# Substitutions in a minibinder against a phloem protein 2-like target

Target, a phloem protein 2-like sequence from Nepetoideae: MDDQPVGNVHSNPHLTGDPSKVKGPDSDGSFSIPVRALNITWGNDSRYWELVKLCETEIKLAGFEEGAELQQVNWLQVTGKFELVTFNIEPKLYKVYCMMKFNEDSFGWSHAPIKFKVKLEGGSESEVKVNLQKYREKPMMWHKVYAGEFNVVGDGSSMTAEVGMFEVETDWWKGGAILGGVRIEPDL

Starting binder, 68 residues: MEISEKEKEIMFNRFTKAIIKYFRENPDIDKLKEAKEYLSKLDNLDEELKLLIAQAIMKEIQQRRLAQ

Folding the sequences together gives this model.
């Protein structure tokens, strides 16, 4: 896992998220976690992941200016950790969604479910397993994939939210998808 | 790992395209060493598919050497 490719452009093959890139709250209380705010295993190695600029039409649909295109991996691990006090978060139920698009040449999504985890430190933990094949069957569309939820009680001043997308329990190869980012939306 | 012939073709194209693009973006790397490392990380892949990918990579490396 910690191997460095010969002649690599980056000394660290993994993308380390910058939490300062998280945007929000929007007028409806929502937050946007762009891919540069996420930790992506192999995310700086273009053989496995490639960051791609989204065109104007796709930005309107996905809600993000840049996506992380998964070439193929057999260890899918995307995480993020965010301190809620930074966002003056209101005590509400929040639903978490991953914005994803599947290319026509995507593969490997029917073999194992993808695990989405949402954890609020000192609070609830949500785990959802989703077989993404159903979204892959409508390729070249942006899908809003439910990834879990968390409930903020009180002011959230000492709380950290953690989100994750995992398939690390098998070694099935999968690829041909673009992660646009993560949306966090209050459930009213 | 058992996969359909259509999925094998998709995987072949994606794996080979990724490493060939990597060679193009990094023209000064040791392509033989990088190919060996890339192929060594293709765990849990059908052996026939892995061999086809390896053959395509080696053909690309040889063609570039001859074209120079």
């Amino acid at each position: 896992m910690d191997d460095q490719p010969v002649g690599n452009v980056h000394s660290n093959p993994h993308l380390t998220g910058d939490p300062s890139k998280v945007k929000g709250p929007d007028s409806d209380g929502s937050f946007s976690i762009p891919v540069r705010a996420l930790n992506i295993t192999w995310g700086n190695d273009s053989r496995y992941w490639e960051l791609v600029k989204l065109c104007e039409t796709e930005i309107k649909l996905a809600g993000f200016e840049e996506g992380a295109e998964l070439q193929q991996v057999n260890w899918l691990q995307v995480t993020g950790k965010f301190e809620l006090v930074t966002f003056n978060i209101e005590p509400k139920l929040y639903k978490v969604y991953c914005m994803m698009k599947f290319n026509e040449d995507s593969f490997g999504w029917s073999h194992a479910p993808i695990k989405f985890k949402v954890k609020l430190e000192g609070g609830s933990e949500s785990e959802v397993k989703v077989n993404l094949q159903k979204y892959r069957e409508k390729p070249m569309m942006w899908h809003k994939v439910y990834a879990g939820e968390f409930n903020v009680v009180g002011d959230g001043s000492s709380m950290t939210a953690e989100v994750g997308m995992f398939e690390v329990e098998t070694d099935w190869w999968k690829g041909g998808a673009i992660l646009g980012g993560v949306r966090i939306e209050p459930d009213l | 790992m058992e996969i359909s012939e259509k999925e094998k073709e998709i995987m072949f194209n994606r794996f080979t395209k990724a490493i060939i693009k990597y060679f193009r973006e990094n023209p000064d790397i040791d392509k033989l060493k990088e190919a060996k490392e890339y192929l060594s990380k293709l765990d849990n892949l059908d052996e026939e598919l892995k061999l086809l990918i390896a053959q395509a990579i080696m053909k690309e490396i040889q063609q570039r050497r001859l074209a120079q």

The target site consisted mostly of loops, bearing aromatic residues (Trp42, Tyr48, Phe107, Trp172, Trp173), charged ones (Arg47, Asp105, Asp171) and Gln72, with Glu50 on a strand. The binder faced it with two helices and adjoining loops.

All structures and binding effects here were computed, not measured. Each trial altered the best binder so far, called the parent.

## Trial 1

The substitution p.Leu42Ile changed a binder loop residue resting against the target's Trp173. The predicted effect was neutral, and the parent stayed. Isoleucine kept the contact, suggesting that either aliphatic shape suited the ring.

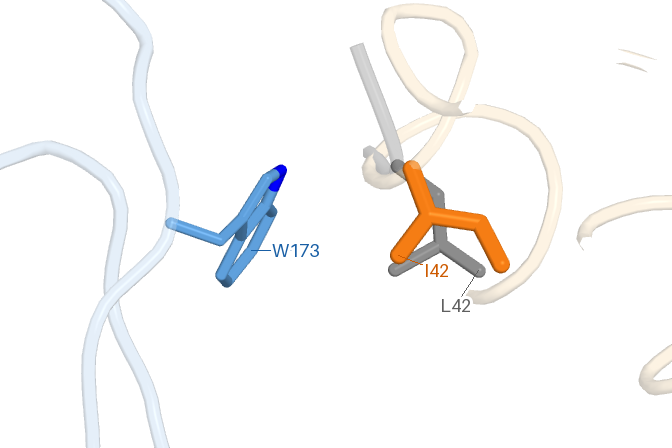
p.Leu42Ile beside target Trp173, with the old side chain gray, the new one orange and target residues blue. These views use one predicted model apiece and draw its polar contacts as dashes; the discussion ignores those that don't recur across predictions.

## Trial 2

This trial paired p.Glu7Asn with p.Glu37Thr. In helix 1, Glu7 touched the target's Phe107 and hydrogen-bonded to its His111 and Gly108 backbone; Glu37, in helix 2, had no consistent partner. A large predicted loss followed, leaving no reliable binding geometry. Asparagine may have been too short, or β-branched threonine may have weakened helix 2.

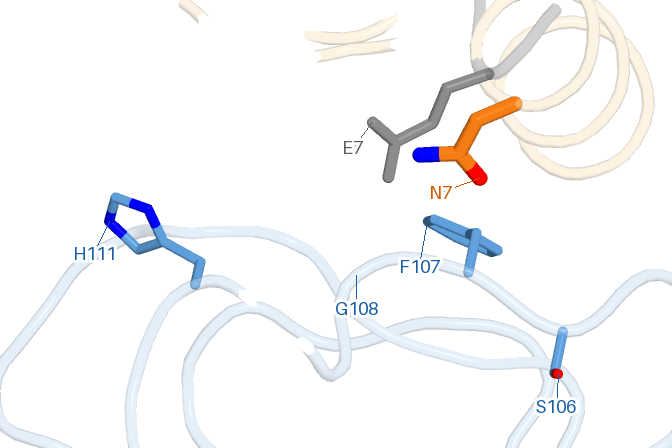
p.Glu7Asn near target Phe107, Gly108 and His111.

## Trial 3

At the binder's N-terminus, p.Met1Phe replaced a residue lying against the target's Trp172. The variant matched the parent in silico and was not kept. Phenylalanine also reached the target's His111, but extra contact at a probably mobile terminus seemed to matter little.

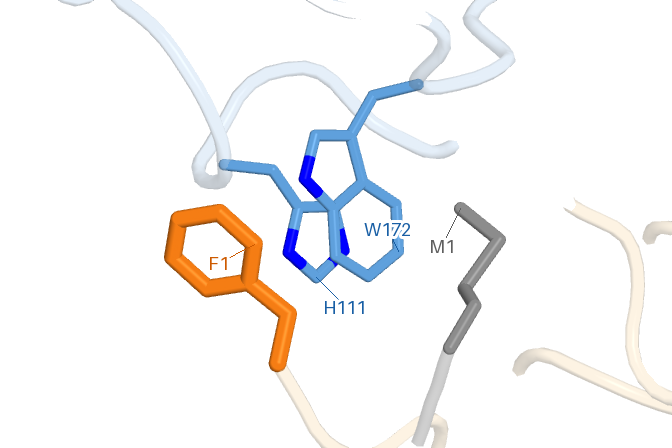
p.Met1Phe with target His111 and Trp172, the parent superimposed on the variant.

## Trial 4

Both p.Ile19Leu and p.Tyr22Phe altered helix 1 residues packed against the target's Arg47. Together they were predicted to destabilize the complex severely. The binder could not be placed with confidence, so contacts offered no explanation.

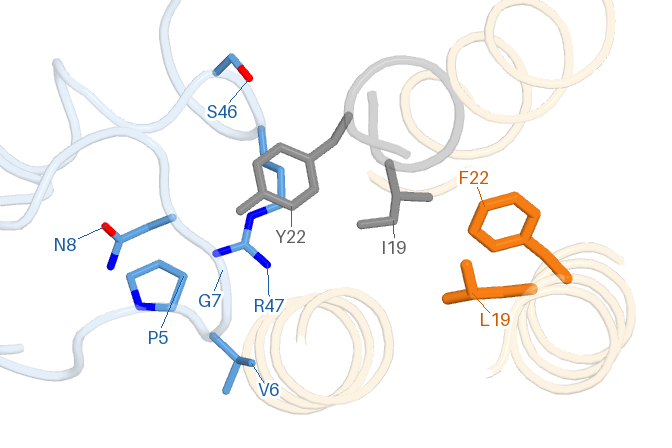
p.Tyr22Phe and p.Ile19Leu near target Ser46 and Arg47, overlaid on the parent's pose.

## Trial 5

Here p.Tyr22Phe was combined with p.Glu34Asp. Tyr22 lay against the target's Arg47, with which Glu34, in helix 2, formed a salt bridge. The pair was predicted to stabilize the complex, and both entered the parent.

Phe22 and Asp34 preserved those interactions. Binder Lys41 no longer crowded that arginine and met the target's Trp42, while binder Glu7 lost contact with target Phe107. The shorter acid or the missing hydroxyl may have improved the fit, but neither was tested alone. Since Phe22 was tolerated here, Leu19 became the likelier cause of trial 4's loss.

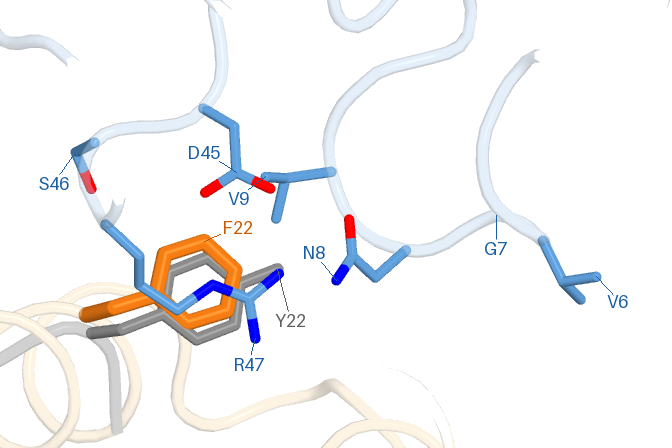
p.Tyr22Phe near target Asn8, Ser46 and Arg47.

## Trial 6

Next came p.Ile19Asp and p.Asn44Met. Ile19 contacted the target's Arg47, while loop residue Asn44 packed against the target's Asp171 and hydrogen-bonded to its backbone. The combination was computed to be highly unfavorable, with no dependable pose. Putting charge in a nonpolar position and removing a hydrogen-bonding amide were both plausible causes.

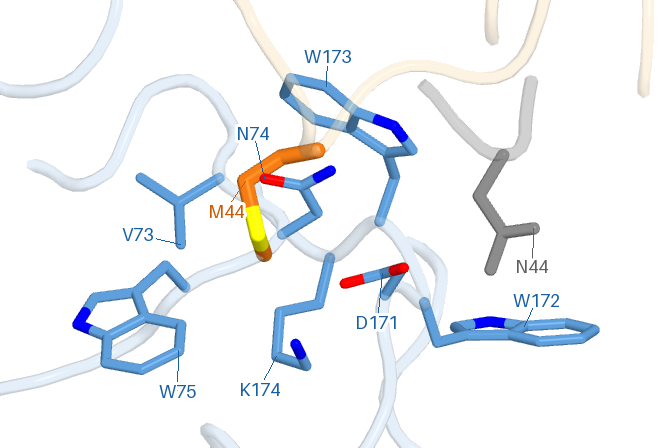
p.Asn44Met near target Asp171, Trp172 and Trp173, overlaid on the parent's pose.

## Trial 7

The substitution p.Arg14Tyr addressed the middle of helix 1. Arg14 formed a salt bridge with the target's Asp105, hydrogen-bonded to its Gln71 side chain and backbone, and touched its Phe107 and Gly176. The variant underperformed in silico. Tyrosine retained the packing and hydrogen-bonded to target Asn103 and Asp105, which apparently could not replace the salt bridge and the bonds to Gln71.

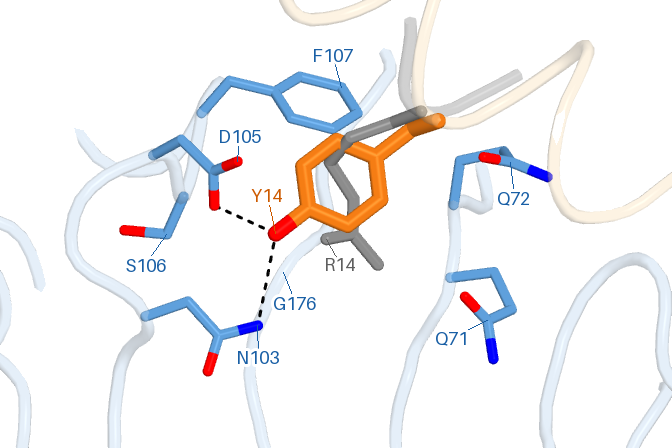
p.Arg14Tyr among target Gln71, Asn103, Asp105 and Phe107.

## Trial 8

This trial combined p.Ile10Arg and p.Ile29Met. Ile10, in helix 1, rested on the target's Asp105 and Phe107; loop residue Ile29 only grazed its Val9. The predicted loss was large.

Arg10 hydrogen-bonded to the target's Ser106 backbone but left Phe107 and approached the like-charged Arg136. Met29 had no lasting contact, the binder shifted, and Asp34 lost its salt bridge. Repulsion and lost nonpolar packing may have contributed, although the substitutions were not separated.

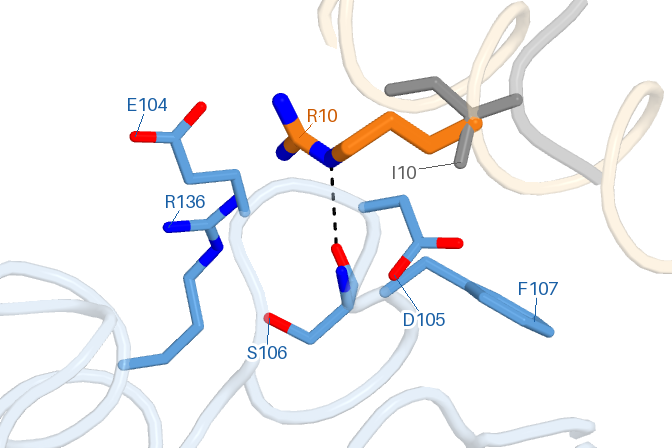
p.Ile10Arg near target Asp105, Ser106, Phe107 and Arg136.

## Trial 9

With p.Asn44Ile, the binder residue that hydrogen-bonded to the target's Asp171 backbone was changed alone. This was computed to be unfavorable. Isoleucine packed against target Asp171 and Trp172, but its side chain could not hydrogen-bond. Methionine in trial 6 also lacked the amide, consistent with a preference for polarity here.

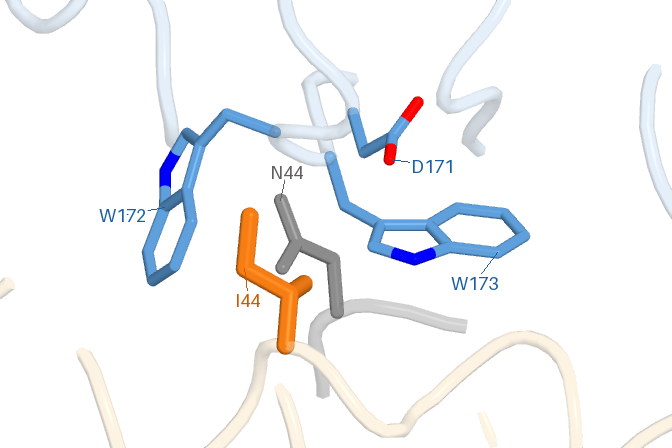
p.Asn44Ile beside target Asp171, Trp172 and Trp173.

## Trial 10

The substitution p.Arg14Lys exchanged one basic residue for another at the contact with the target's Gln71, Asp105 and Phe107. It was predicted to destabilize the complex greatly. The binder moved, and Lys14 found no steady partner. Charge alone seemed insufficient: arginine's longer, flat-ended side chain can bond in several directions at once.

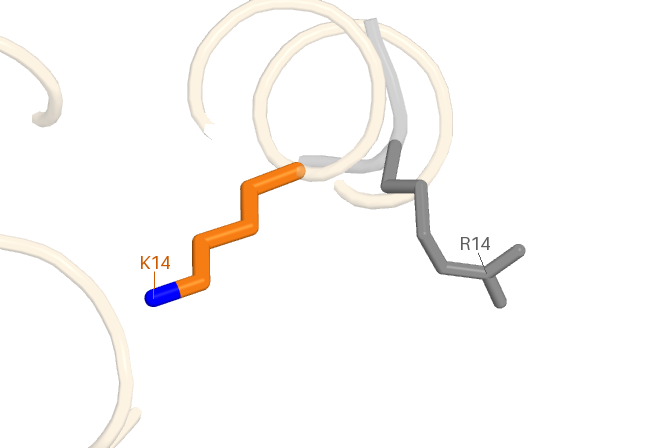
p.Arg14Lys, with the parent superimposed on the variant.

## Trial 11

Here p.Glu2Lys accompanied p.Ala18Ser. Glu2, near the binder's terminus, brushed the target's Trp172, and Ala18, in helix 1, touched its Gln71. Predicted binding was essentially unchanged, so neither was adopted. Lys2 remained peripheral, while Ser18 added contact with target Arg47 and a hydrogen bond to target Gln72. That bond may only have repaid the cost of taking a hydroxyl out of water.

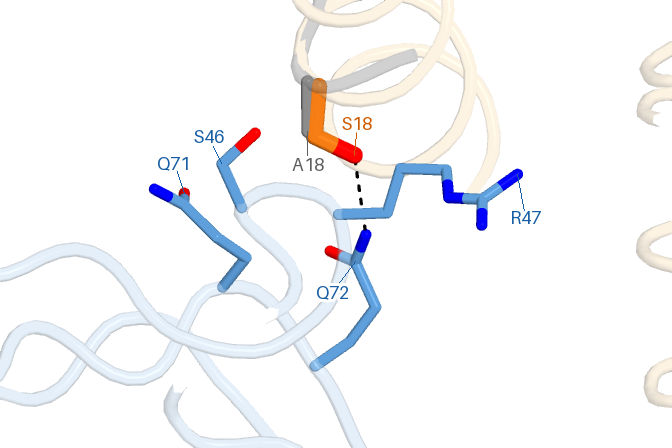
p.Ala18Ser near target Arg47, Gln71 and Gln72.

## Trial 12

Both p.Ile10Asp and p.Ala18Thr lay in helix 1, where Ile10 met the target's Asp105 and Phe107, and Ala18 its Gln71. The variant underperformed badly in silico, and its placement was uncertain. Aspartate may have repelled Asp105 and, like arginine in trial 8, given up nonpolar packing. Threonine could also have crowded its site.

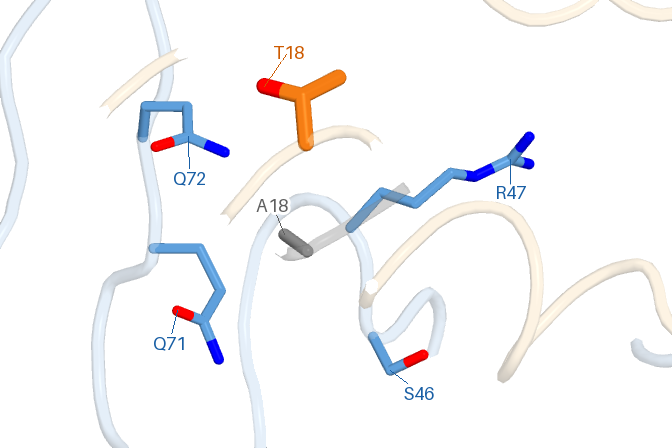
p.Ala18Thr near target Arg47, Gln71 and Gln72, overlaid on the parent's pose.

## Trial 13

This trial joined p.Arg14Ile to p.Phe22Leu. Arg14 linked the target's Gln71 and Asp105, and Phe22 lay against its Arg47. The result was a steep predicted loss without a trustworthy pose. Removing Arg14's polar bonds could have sufficed, given trials 7 and 10, so the role of Phe22's ring remained unresolved.

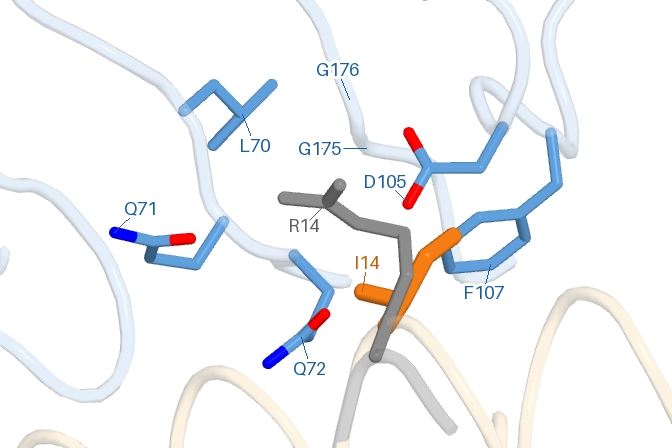
p.Arg14Ile near target Gln71, Asp105 and Phe107, overlaid on the parent's pose.

## Trial 14

The substitutions were p.Glu2Asp and p.Phe15Leu. Glu2 skimmed the target's Trp172, while Phe15, in helix 1, packed against its Gln72 and Trp173. They were computed to be strongly unfavorable. The binder adopted another pose, with Asp2 out of steady contact and Leu15 touching target Gln72, Phe107 and Trp173. Phenylalanine's broad ring may have held the original orientation, though this pair could not establish that.

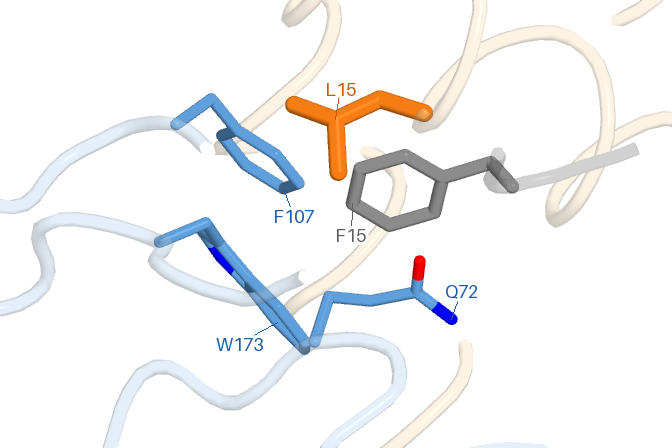
p.Phe15Leu among target Gln72, Phe107 and Trp173.

## Trial 15

In helix 2, p.Lys41Arg replaced a residue touching the target's Trp42. The variant outperformed the parent in silico and succeeded it. Arginine kept that contact and added a hydrogen bond to the target's Tyr48. This bond, perhaps helped by the flat guanidinium group's fit among aromatic rings, apparently outweighed a close approach to the target's positive Arg47.

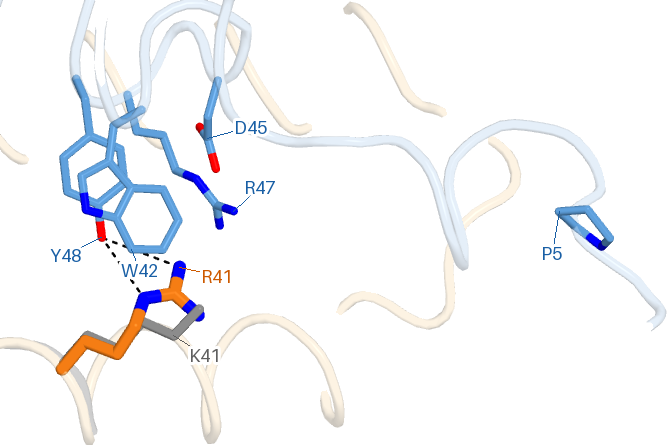
p.Lys41Arg near target Trp42, Arg47 and Tyr48.

## Trial 16

The substitution p.Lys21Glu reversed the charge of a helix 1 residue salt-bridged to the target's Glu50. This brought a predicted loss. Glu21 had no consistent target contact, and binder Asp43 lost backbone hydrogen bonds to target Asn74 and Trp173. Removing the charge pairing was the simplest explanation.

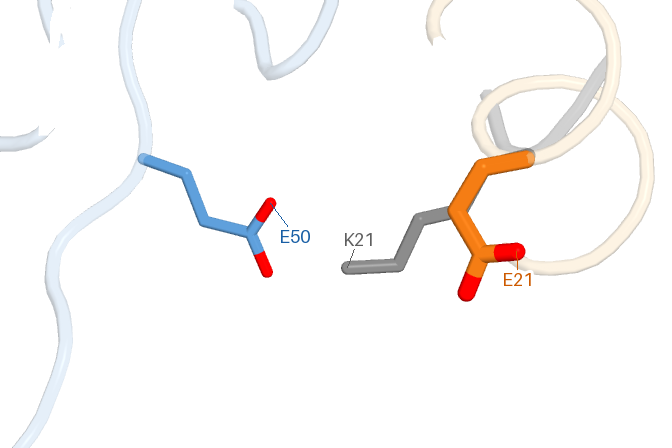
p.Lys21Glu and target Glu50.

## Trial 17

This trial paired p.Lys21Ser with p.Tyr38Asp. Lys21 bridged to the target's Glu50, and Tyr38, in helix 2, packed against its Arg47 and Tyr48. The complex was predicted to be heavily destabilized, with no credible pose. Since reversing Lys21's charge had cost less, losing Tyr38's ring probably contributed.

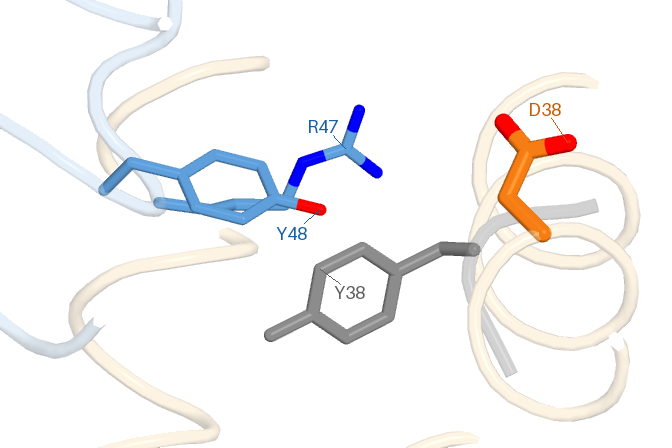
p.Tyr38Asp near target Arg47 and Tyr48, overlaid on the parent's pose.

## The final design and what the target favors

The best design came from trial 15: MEISEKEKEIMFNRFTKAIIKFFRENPDIDKLKDAKEYLSRLDNLDEELKLLIAQAIMKEIQQRRLAQ

It carried p.Tyr22Phe, p.Glu34Asp and p.Lys41Arg. Its interface was modelled with confidence, and its predicted gain over the start was large.

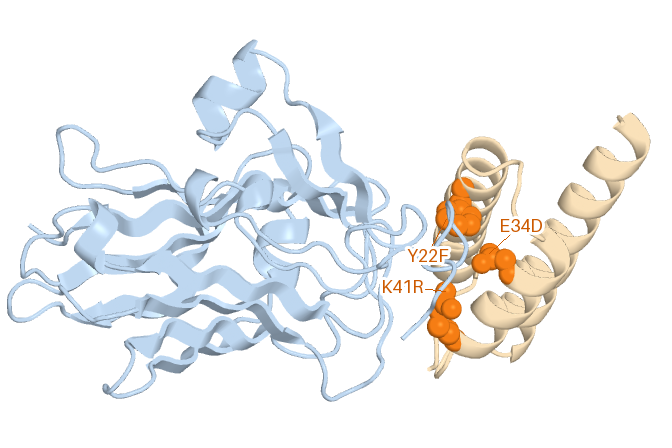
The final complex, with the target pale blue, the binder pale orange and substituted side chains as orange spheres.

The predictions favored arginine at binder position 14, linking target Gln71 and Asp105, and at 41, beside target Trp42 and Tyr48. They also favored binder Lys21 opposite target Glu50, and binder Asn44 against the target's Asp171 backbone.

Evidence from paired substitutions was less direct. Around the target's Arg47, it supported binder Ile19, rings at 22 and 38, and an acid at 34. It also supported nonpolar Ile10 against target Phe107 and aromatic Phe15 against target Trp173. The changes tried at binder positions 1 and 42, and Lys2 with Ser18, were neutral.

The predictions argued against replacing Arg14, even with lysine, making position 21 acidic, or making position 44 nonpolar. More tentatively, they disfavored charges at 10, 19 and 38, and leucine at 15 or 19.